# Fitting a minibinder to an RNA 2',3'-cyclic phosphodiesterase

One arginine stands out on this target, an RNA 2',3'-cyclic phosphodiesterase from Pseudomonadota. It projects from a strand amid aromatic side chains and arginine-rich loops, facing a three-helix minibinder of 65 residues.

Target sequence: MRTPGASSELPMNQPPQPSPDSARLFLALLPDAAVLEALAVHRDQWQWPAKVTRYAPADWHVTLHFIGSVARSRLEELRAALALPITPFALGWGRPELWPHGLAVLCPEVVPEALQRLHTQLGQALQPLGLRTDPRPFRPHFTLARHAQAARLPAQWPVFNWPVAGYALMESTGQAGQRYRVLQSYGPAV

Starting binder: QESARERVDRFYERLQRLKDEGASASTILRIIDEFAEDSESAEAADAIYDEFMYMMLAGEAEEER

Predicted structure:
Amino acid sequence: MRTPGASSELPMNQPPQPSPDSARLFLALLPDAAVLEALAVHRDQWQWPAKVTRYAPADWHVTLHFIGSVARSRLEELRAALALPITPFALGWGRPELWPHGLAVLCPEVVPEALQRLHTQLGQALQPLGLRTDPRPFRPHFTLARHAQAARLPAQWPVFNWPVAGYALMESTGQAGQRYRVLQSYGPAV
Amino acid sequence: QESARERVDRFYERLQRLKDEGASASTILRIIDEFAEDSESAEAADAIYDEFMYMMLAGEAEEER
């Protein structure tokens, strides 16, 4: 008569579970469609080795701060504290580089003062929250690939301009198909 | 039971401790590569690799003076 099926509240069908109690966070500049197109053109001018691990265009970004794991109950606090005014600025690209240990990157021509100020102010906003900041010099870049020790840089450097008008609070989800999620976008106060 | 996210968070904490203890960039990156060999970890490893590679290289450049 009664079967153990009544205790089948142990479902084997596993719909995605809610996010855990914590979120792994970072702050980033997110490229628009024109920047993504320029990056894709540039990426295809490298000579990549067969064993390279390339980052997908959907994941391209410029990290401002790695924040790390934070309780989800604090997300509203972080969203508010990280809402800083931003004046749009031009970010000129780019300088392709091979960094040690096989990281292939594209760097801006120079770091504009407005970008350095944004990075500093966001770092200052993180400190009273008790969150780690990296004290080392800010080196903004796009990461194109890892395991790229044998890659060959393009003969011509790309030239494009990114009019930056905002930044974002991002979650690294750990989920296939949606590695990063935008939790909050920030832009000019107009 | 441990989710993929929780395993990634524990791995990130392990890497932060190794960095704080003075582990070399080569050691950190090798450990990340071993973590990435697990198919459930591979996508998370890209983000971790980028974070630690940049931070380790920036520290090495500063110490050259």

All structures and binding effects here are computed, with variants judged by a model's score for the interface rather than by experiment. Each variant is built on the running best, and its mutations carry forward only if it takes over that role.

## Helix 3 and the target's arginines

What does p.Met55Asp/p.Glu60Thr do to the starting design? Predicted binding is reduced. Binder Met55, on helix 3, hydrogen-bonds through its backbone to target Arg136, while Glu60 in the tail grazes target His101. Aspartate could make the same backbone bond, but the variant cannot be placed reliably, so the cause is unclear.

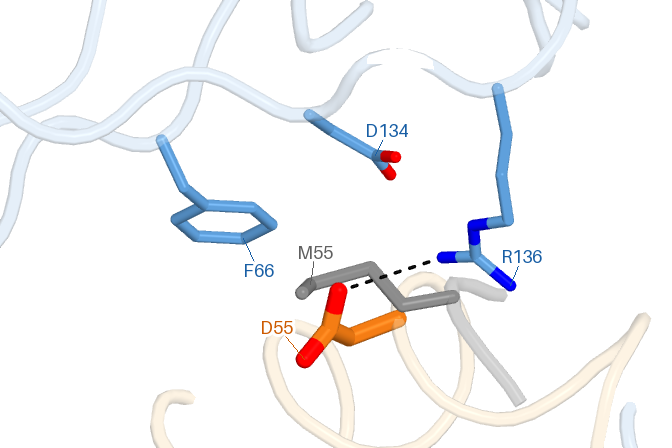
Binder p.Met55Asp near target Phe66, Asp134 and Arg136, with the old side chain gray, the new one orange and target residues blue. In every panel, a dashed line is a polar contact in that particular model; the text follows the consensus of the predictions, so the two can differ.

How does p.Glu43Val/p.Asp46Ile/p.Tyr49Asn, all on helix 3, fare? It is predicted to bind far worse. In the running best, Glu43 lies against target Ala176 and Arg179, Asp46 forms salt bridges with target Arg146 and Arg179, and Tyr49 rests on Arg146. The variant's pose is uncertain, but stripping acids and an aromatic ring from these arginines is a plausible cost.

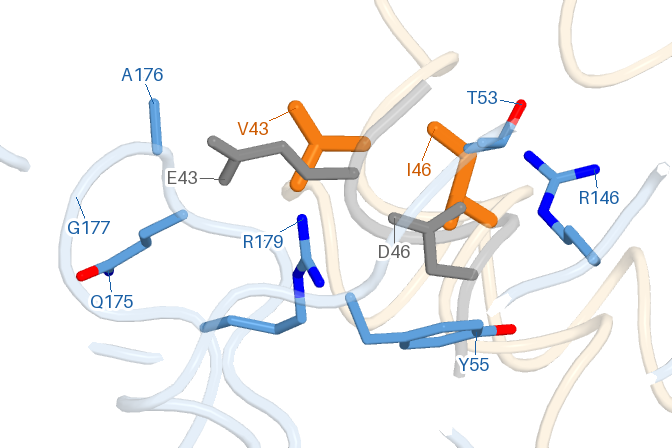
Binder p.Glu43Val/p.Asp46Ile laid onto the earlier pose, with target Tyr55, Arg146, Ala176 and Arg179.

What about p.Tyr49Lys/p.Glu62Asp? The calculation strongly disfavors it, and no dependable pose emerges. Binder Glu62, in the tail, only brushes target Pro137 beforehand. Suspicion therefore falls on Lys49, which would replace the ring against target Arg146 with a repelling positive charge.

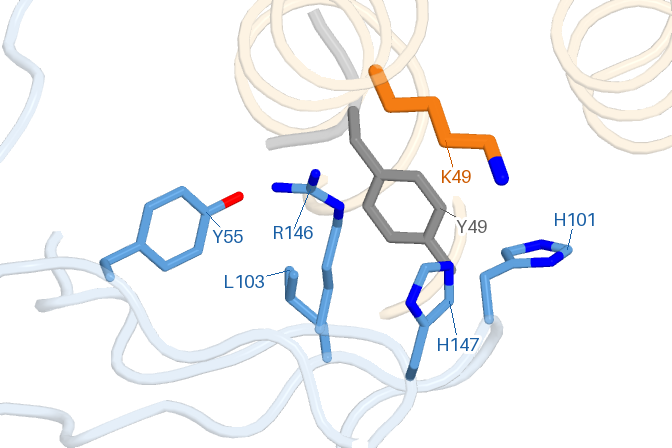
Binder p.Tyr49Lys beside target Tyr55, Arg146 and His147.

What happens with the smaller side chains of p.Arg5Ala/p.Glu43Ala/p.Leu57Val? Predicted binding is improved, and this becomes the running best. On helix 1, Ala5 gives up a hydrogen bond to target Ser22 but fits against target Pro18 and Pro20, removing a positive charge near target Arg72. Binder Ala43 keeps the backbone bond to target Arg179, while Val57 sits more loosely by target Trp99 and Pro100.

Elsewhere, binder Glu51 gains a salt bridge to target Arg24, and binder Asp33 loses its bridge to target Arg146. Relief of charge repulsion may help, though no mutation can be credited alone.

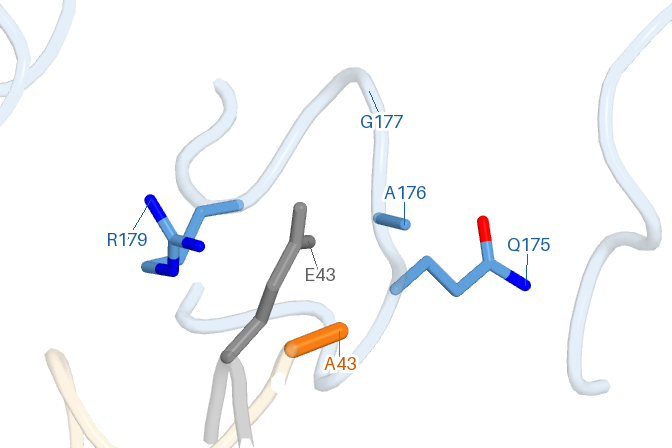
Binder p.Glu43Ala with target Gln175, Ala176 and Arg179.

## The middle of helix 3 and the target's strands

Does p.Ala44Gly/p.Asp50Tyr/p.Glu62Asp change the picture? The variant is expected to be a much weaker binder. In the running best, Asp50 hydrogen-bonds to target His61, whereas binder Ala44 and Glu62 make only glancing contact. There is no trustworthy new pose, but tyrosine may crowd the site, and glycine may loosen the helix.

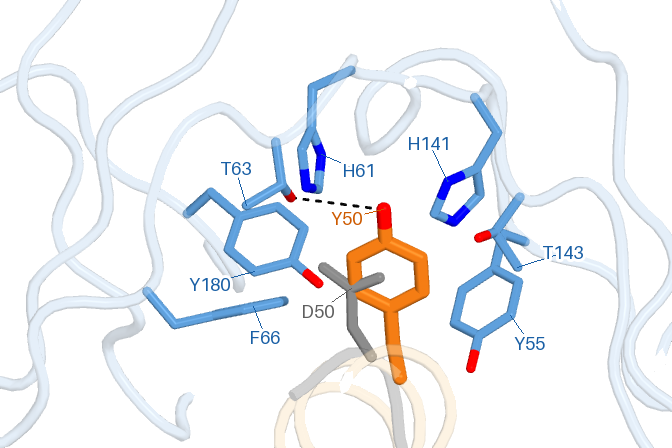
Binder p.Asp50Tyr among target Tyr55, His61, Phe66 and His141.

And p.Leu29Tyr/p.Asp50Met? Predicted binding is greatly reduced, and the model cannot settle on a placement. Binder Leu29, on helix 2, ordinarily leans on target His101. Methionine cannot reproduce Asp50's hydrogen bond to target His61, so both replacements at 50 suggest a need for a short polar group, although neither is tested alone.

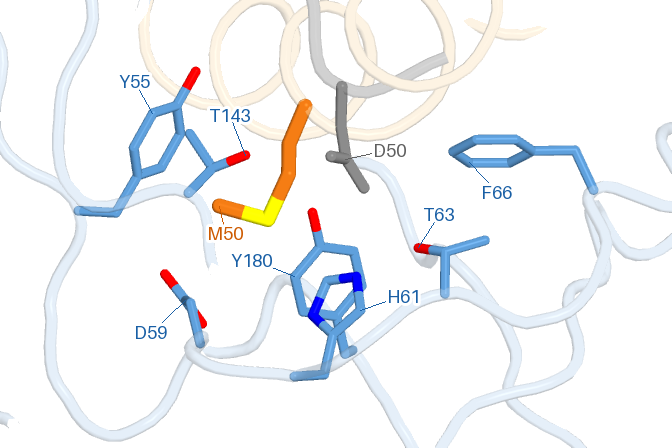
Binder p.Asp50Met with target Tyr55, His61, Thr143 and Tyr180.

Where does p.Ala45Gln/p.Glu60Ser land? It is inferior by the score. Both original residues scarcely reach the target, whereas Gln45 hydrogen-bonds to target Arg146 and Ser60 meets target Arg136. These apparent gains do not explain the result.

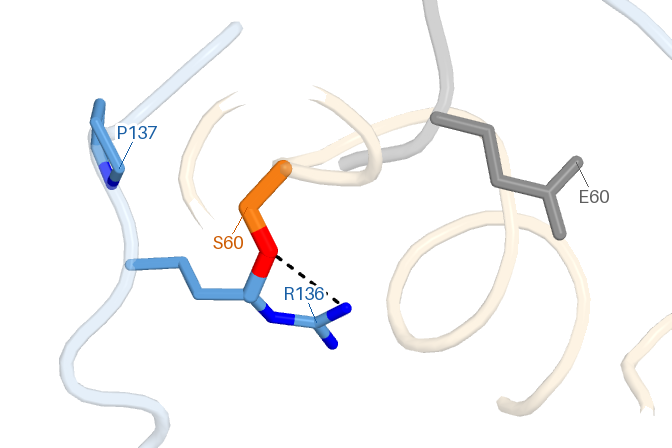
Binder p.Glu60Ser near target Arg136 and Pro137, with the old binder laid onto the new pose.

What comes of p.Tyr54Ser/p.Met55Arg, further along helix 3? The pair is predicted to bind worse. Binder Tyr54 nestles against target Phe66 and His141, while serine offers a hydrogen bond to His141 but no ring. Binder Arg55 retains the backbone bond to target Arg136 but brings its charge close to target Arg132. Lost aromatic packing and repulsion could both contribute.

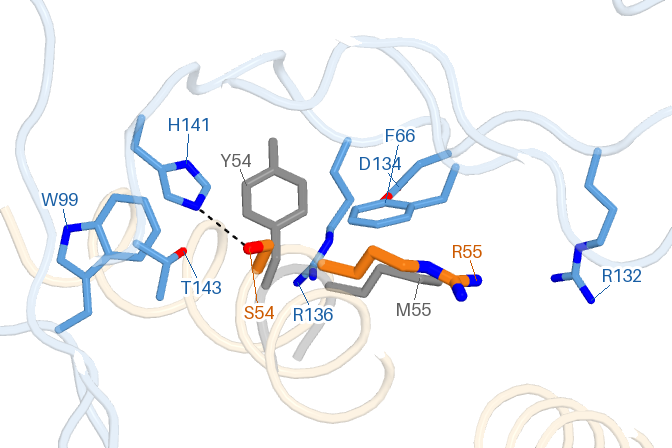
Binder p.Tyr54Ser/p.Met55Arg with target Phe66, Arg132, Arg136 and His141.

How does p.Ser3Asn/p.Glu51Gln/p.Met55Leu compare? It is disfavored by the calculation. Binder Gln51 still contacts target Phe66 but, being neutral, forfeits the salt bridge to target Arg24, which is one possible cause. Binder Leu55 keeps its backbone bond and adds contact with target Asp134, while Asn3, near the binder's N-terminus, just reaches target Pro20.

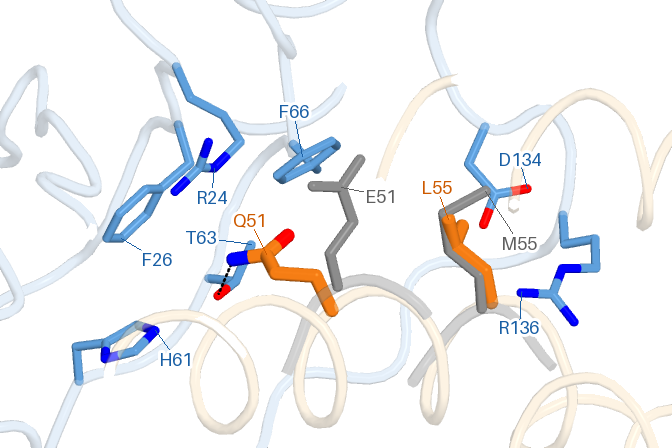
Binder p.Glu51Gln/p.Met55Leu near target Arg24, Phe66, Asp134 and Arg136.

## The flanks of helix 3

What is the effect of p.Ala44Thr/p.Ala47Ser/p.Arg65Glu? Predicted binding is reduced. Binder position 44 still only skims target Gly174, and Ser47 trades packing against target Tyr180 for a hydrogen bond to target Ser172. Reversing the binder's terminal charge removes a salt bridge to target Glu97, and binder Asp46 loses contact with target Tyr55. Either loss might matter.

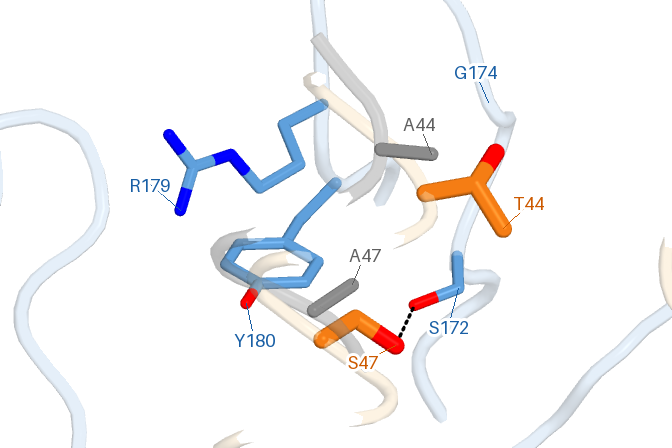
Binder p.Ala44Thr/p.Ala47Ser with target Ser172, Gly174 and Tyr180.

How does the model judge p.Tyr12Glu/p.Tyr49Phe? It is far inferior by the score. On helix 1, Glu12 replaces ring packing against target Arg24 with a salt bridge, while binder Asp9 loses its own bridge to that arginine. Binder Phe49 still rests on target Arg146. The missing ring at 12 or hydroxyl at 49 may be responsible, but the contacts do not account for so large a drop.

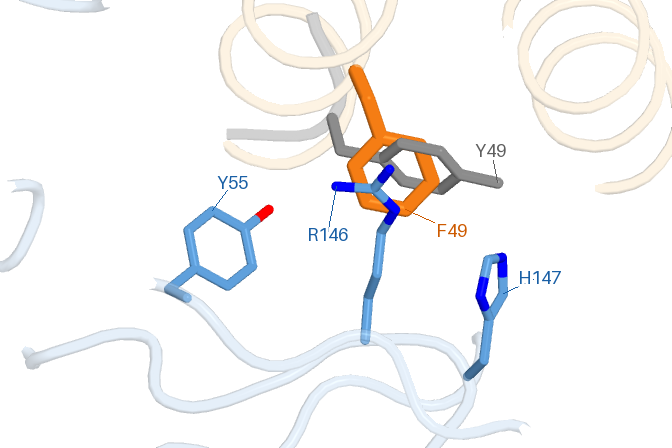
Binder p.Tyr49Phe beside target Tyr55, Arg146 and His147.

What does p.Ala47Ser/p.Met53Tyr bring? It is expected to be a stronger binder and becomes the running best. Where Met53 contacts target Leu103, Tyr53 also covers target Trp99 and Pro100 and hydrogen-bonds to the Pro100 backbone. A ring with a polar tip plausibly suits this hydrophobic patch and its accessible backbone. Binder Ser47 stays against target Tyr180 this time, and binder Asp33 regains its salt bridge to target Arg146, so the credit may be shared.

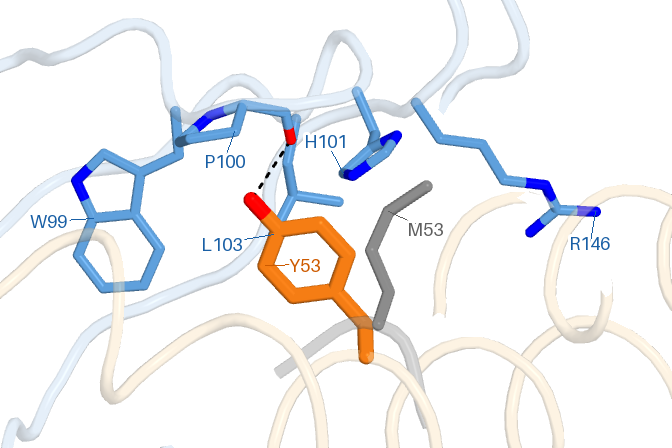
Binder p.Met53Tyr with target Trp99, Pro100, His101 and Leu103.

## The binder's ends and its central face

Does p.Glu60Asn/p.Ala61Pro, in the tail, make a difference? The calculation favors it, making it the running best. Neither new residue holds a steady contact, and Ala61's packing against target Pro100 disappears. Further along, binder Glu63 gains a hydrogen bond to target His101 and binder Glu64 a salt bridge to target Arg139, as Glu62 lets go of target Pro137 and Arg139. Proline restricts the backbone, so the pair may act by redirecting the acidic tail.

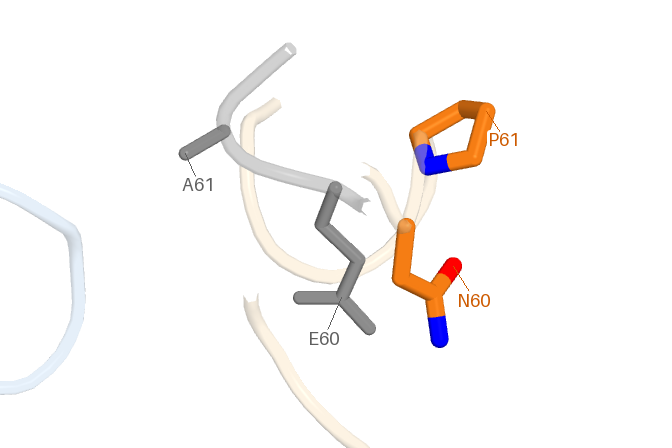
Binder p.Glu60Asn/p.Ala61Pro, with the old binder laid onto the new pose and no target residue close enough to draw.

What about p.Glu2Leu/p.Arg30Lys, near the N-terminus and on helix 2? Predicted binding is essentially unchanged, and the running best stays. Neither position engages the target consistently, before or after mutation.

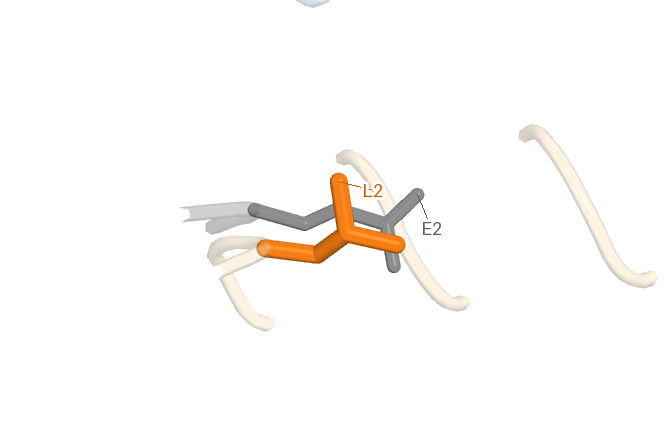
Binder p.Glu2Leu, with no target residue near enough to show.

How does p.Tyr49Ile/p.Glu51Arg, back on helix 3, perform? It is predicted to bind much worse. The new residues still meet target Arg146 and Phe66, respectively, but the binder shifts. Its Asp33 loses the salt bridge to target Arg146, and its Asp46 and Ser47 come away from target Tyr55 and Tyr180. Isoleucine may be a poor substitute for a flat ring, and another positive charge may sit badly on this arginine-rich surface.

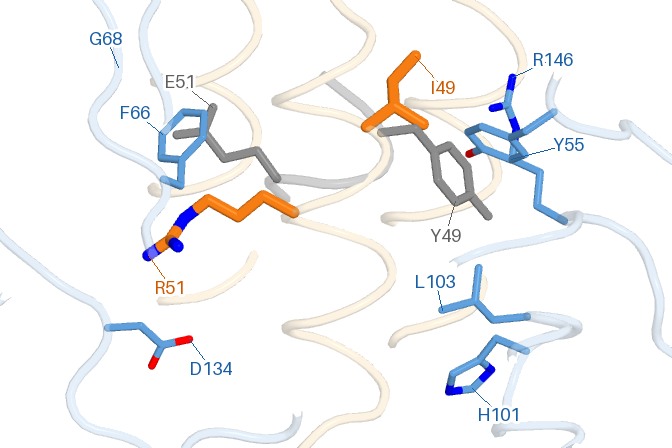
Binder p.Tyr49Ile/p.Glu51Arg among target Tyr55, Phe66 and Arg146.

## The whole interface

The best design overall carries p.Arg5Ala/p.Glu43Ala/p.Ala47Ser/p.Met53Tyr/p.Leu57Val/p.Glu60Asn/p.Ala61Pro. It is predicted to bind far better than the start, with a confidently modelled interface.

Final binder: QESAAERVDRFYERLQRLKDEGASASTILRIIDEFAEDSESAAAADSIYDEFYYMMVAGNPEEER

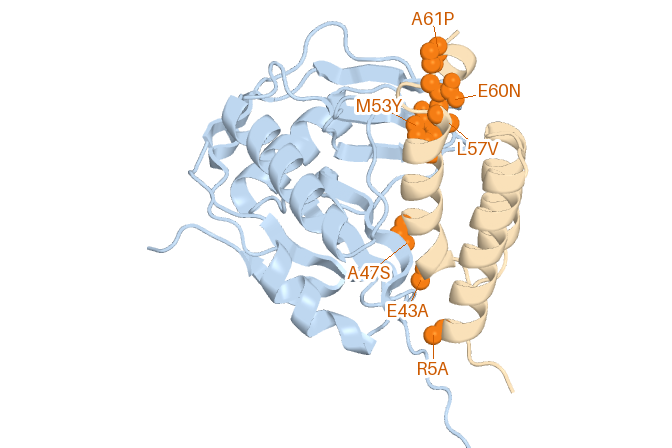
The final complex, with the target pale blue, the binder pale orange and side chains that differ from the start as orange spheres.

The predictions favor a binder that presents acids and aromatic rings, chiefly along helix 3. Because the mutations come in groups, the preference at each position remains an inference. Binder Asp33, Asp46 and Tyr49 surround target Arg146, and a short, polar Asp50 sits by target Tyr55. Tyrosines suit binder position 53, against target Trp99, Pro100 and Leu103; position 54, against target Phe66 and His141; and position 12, against target Arg24.

At the edges, the calculation favors designs with small side chains at binder positions 5 and 43 and an acidic tail that reaches target His101 and Arg139. It argues against replacing binder Tyr49, removing the acids at 46 or 51, putting bulk at 50, shrinking 54, or adding positive charge at 49, 51 or 55.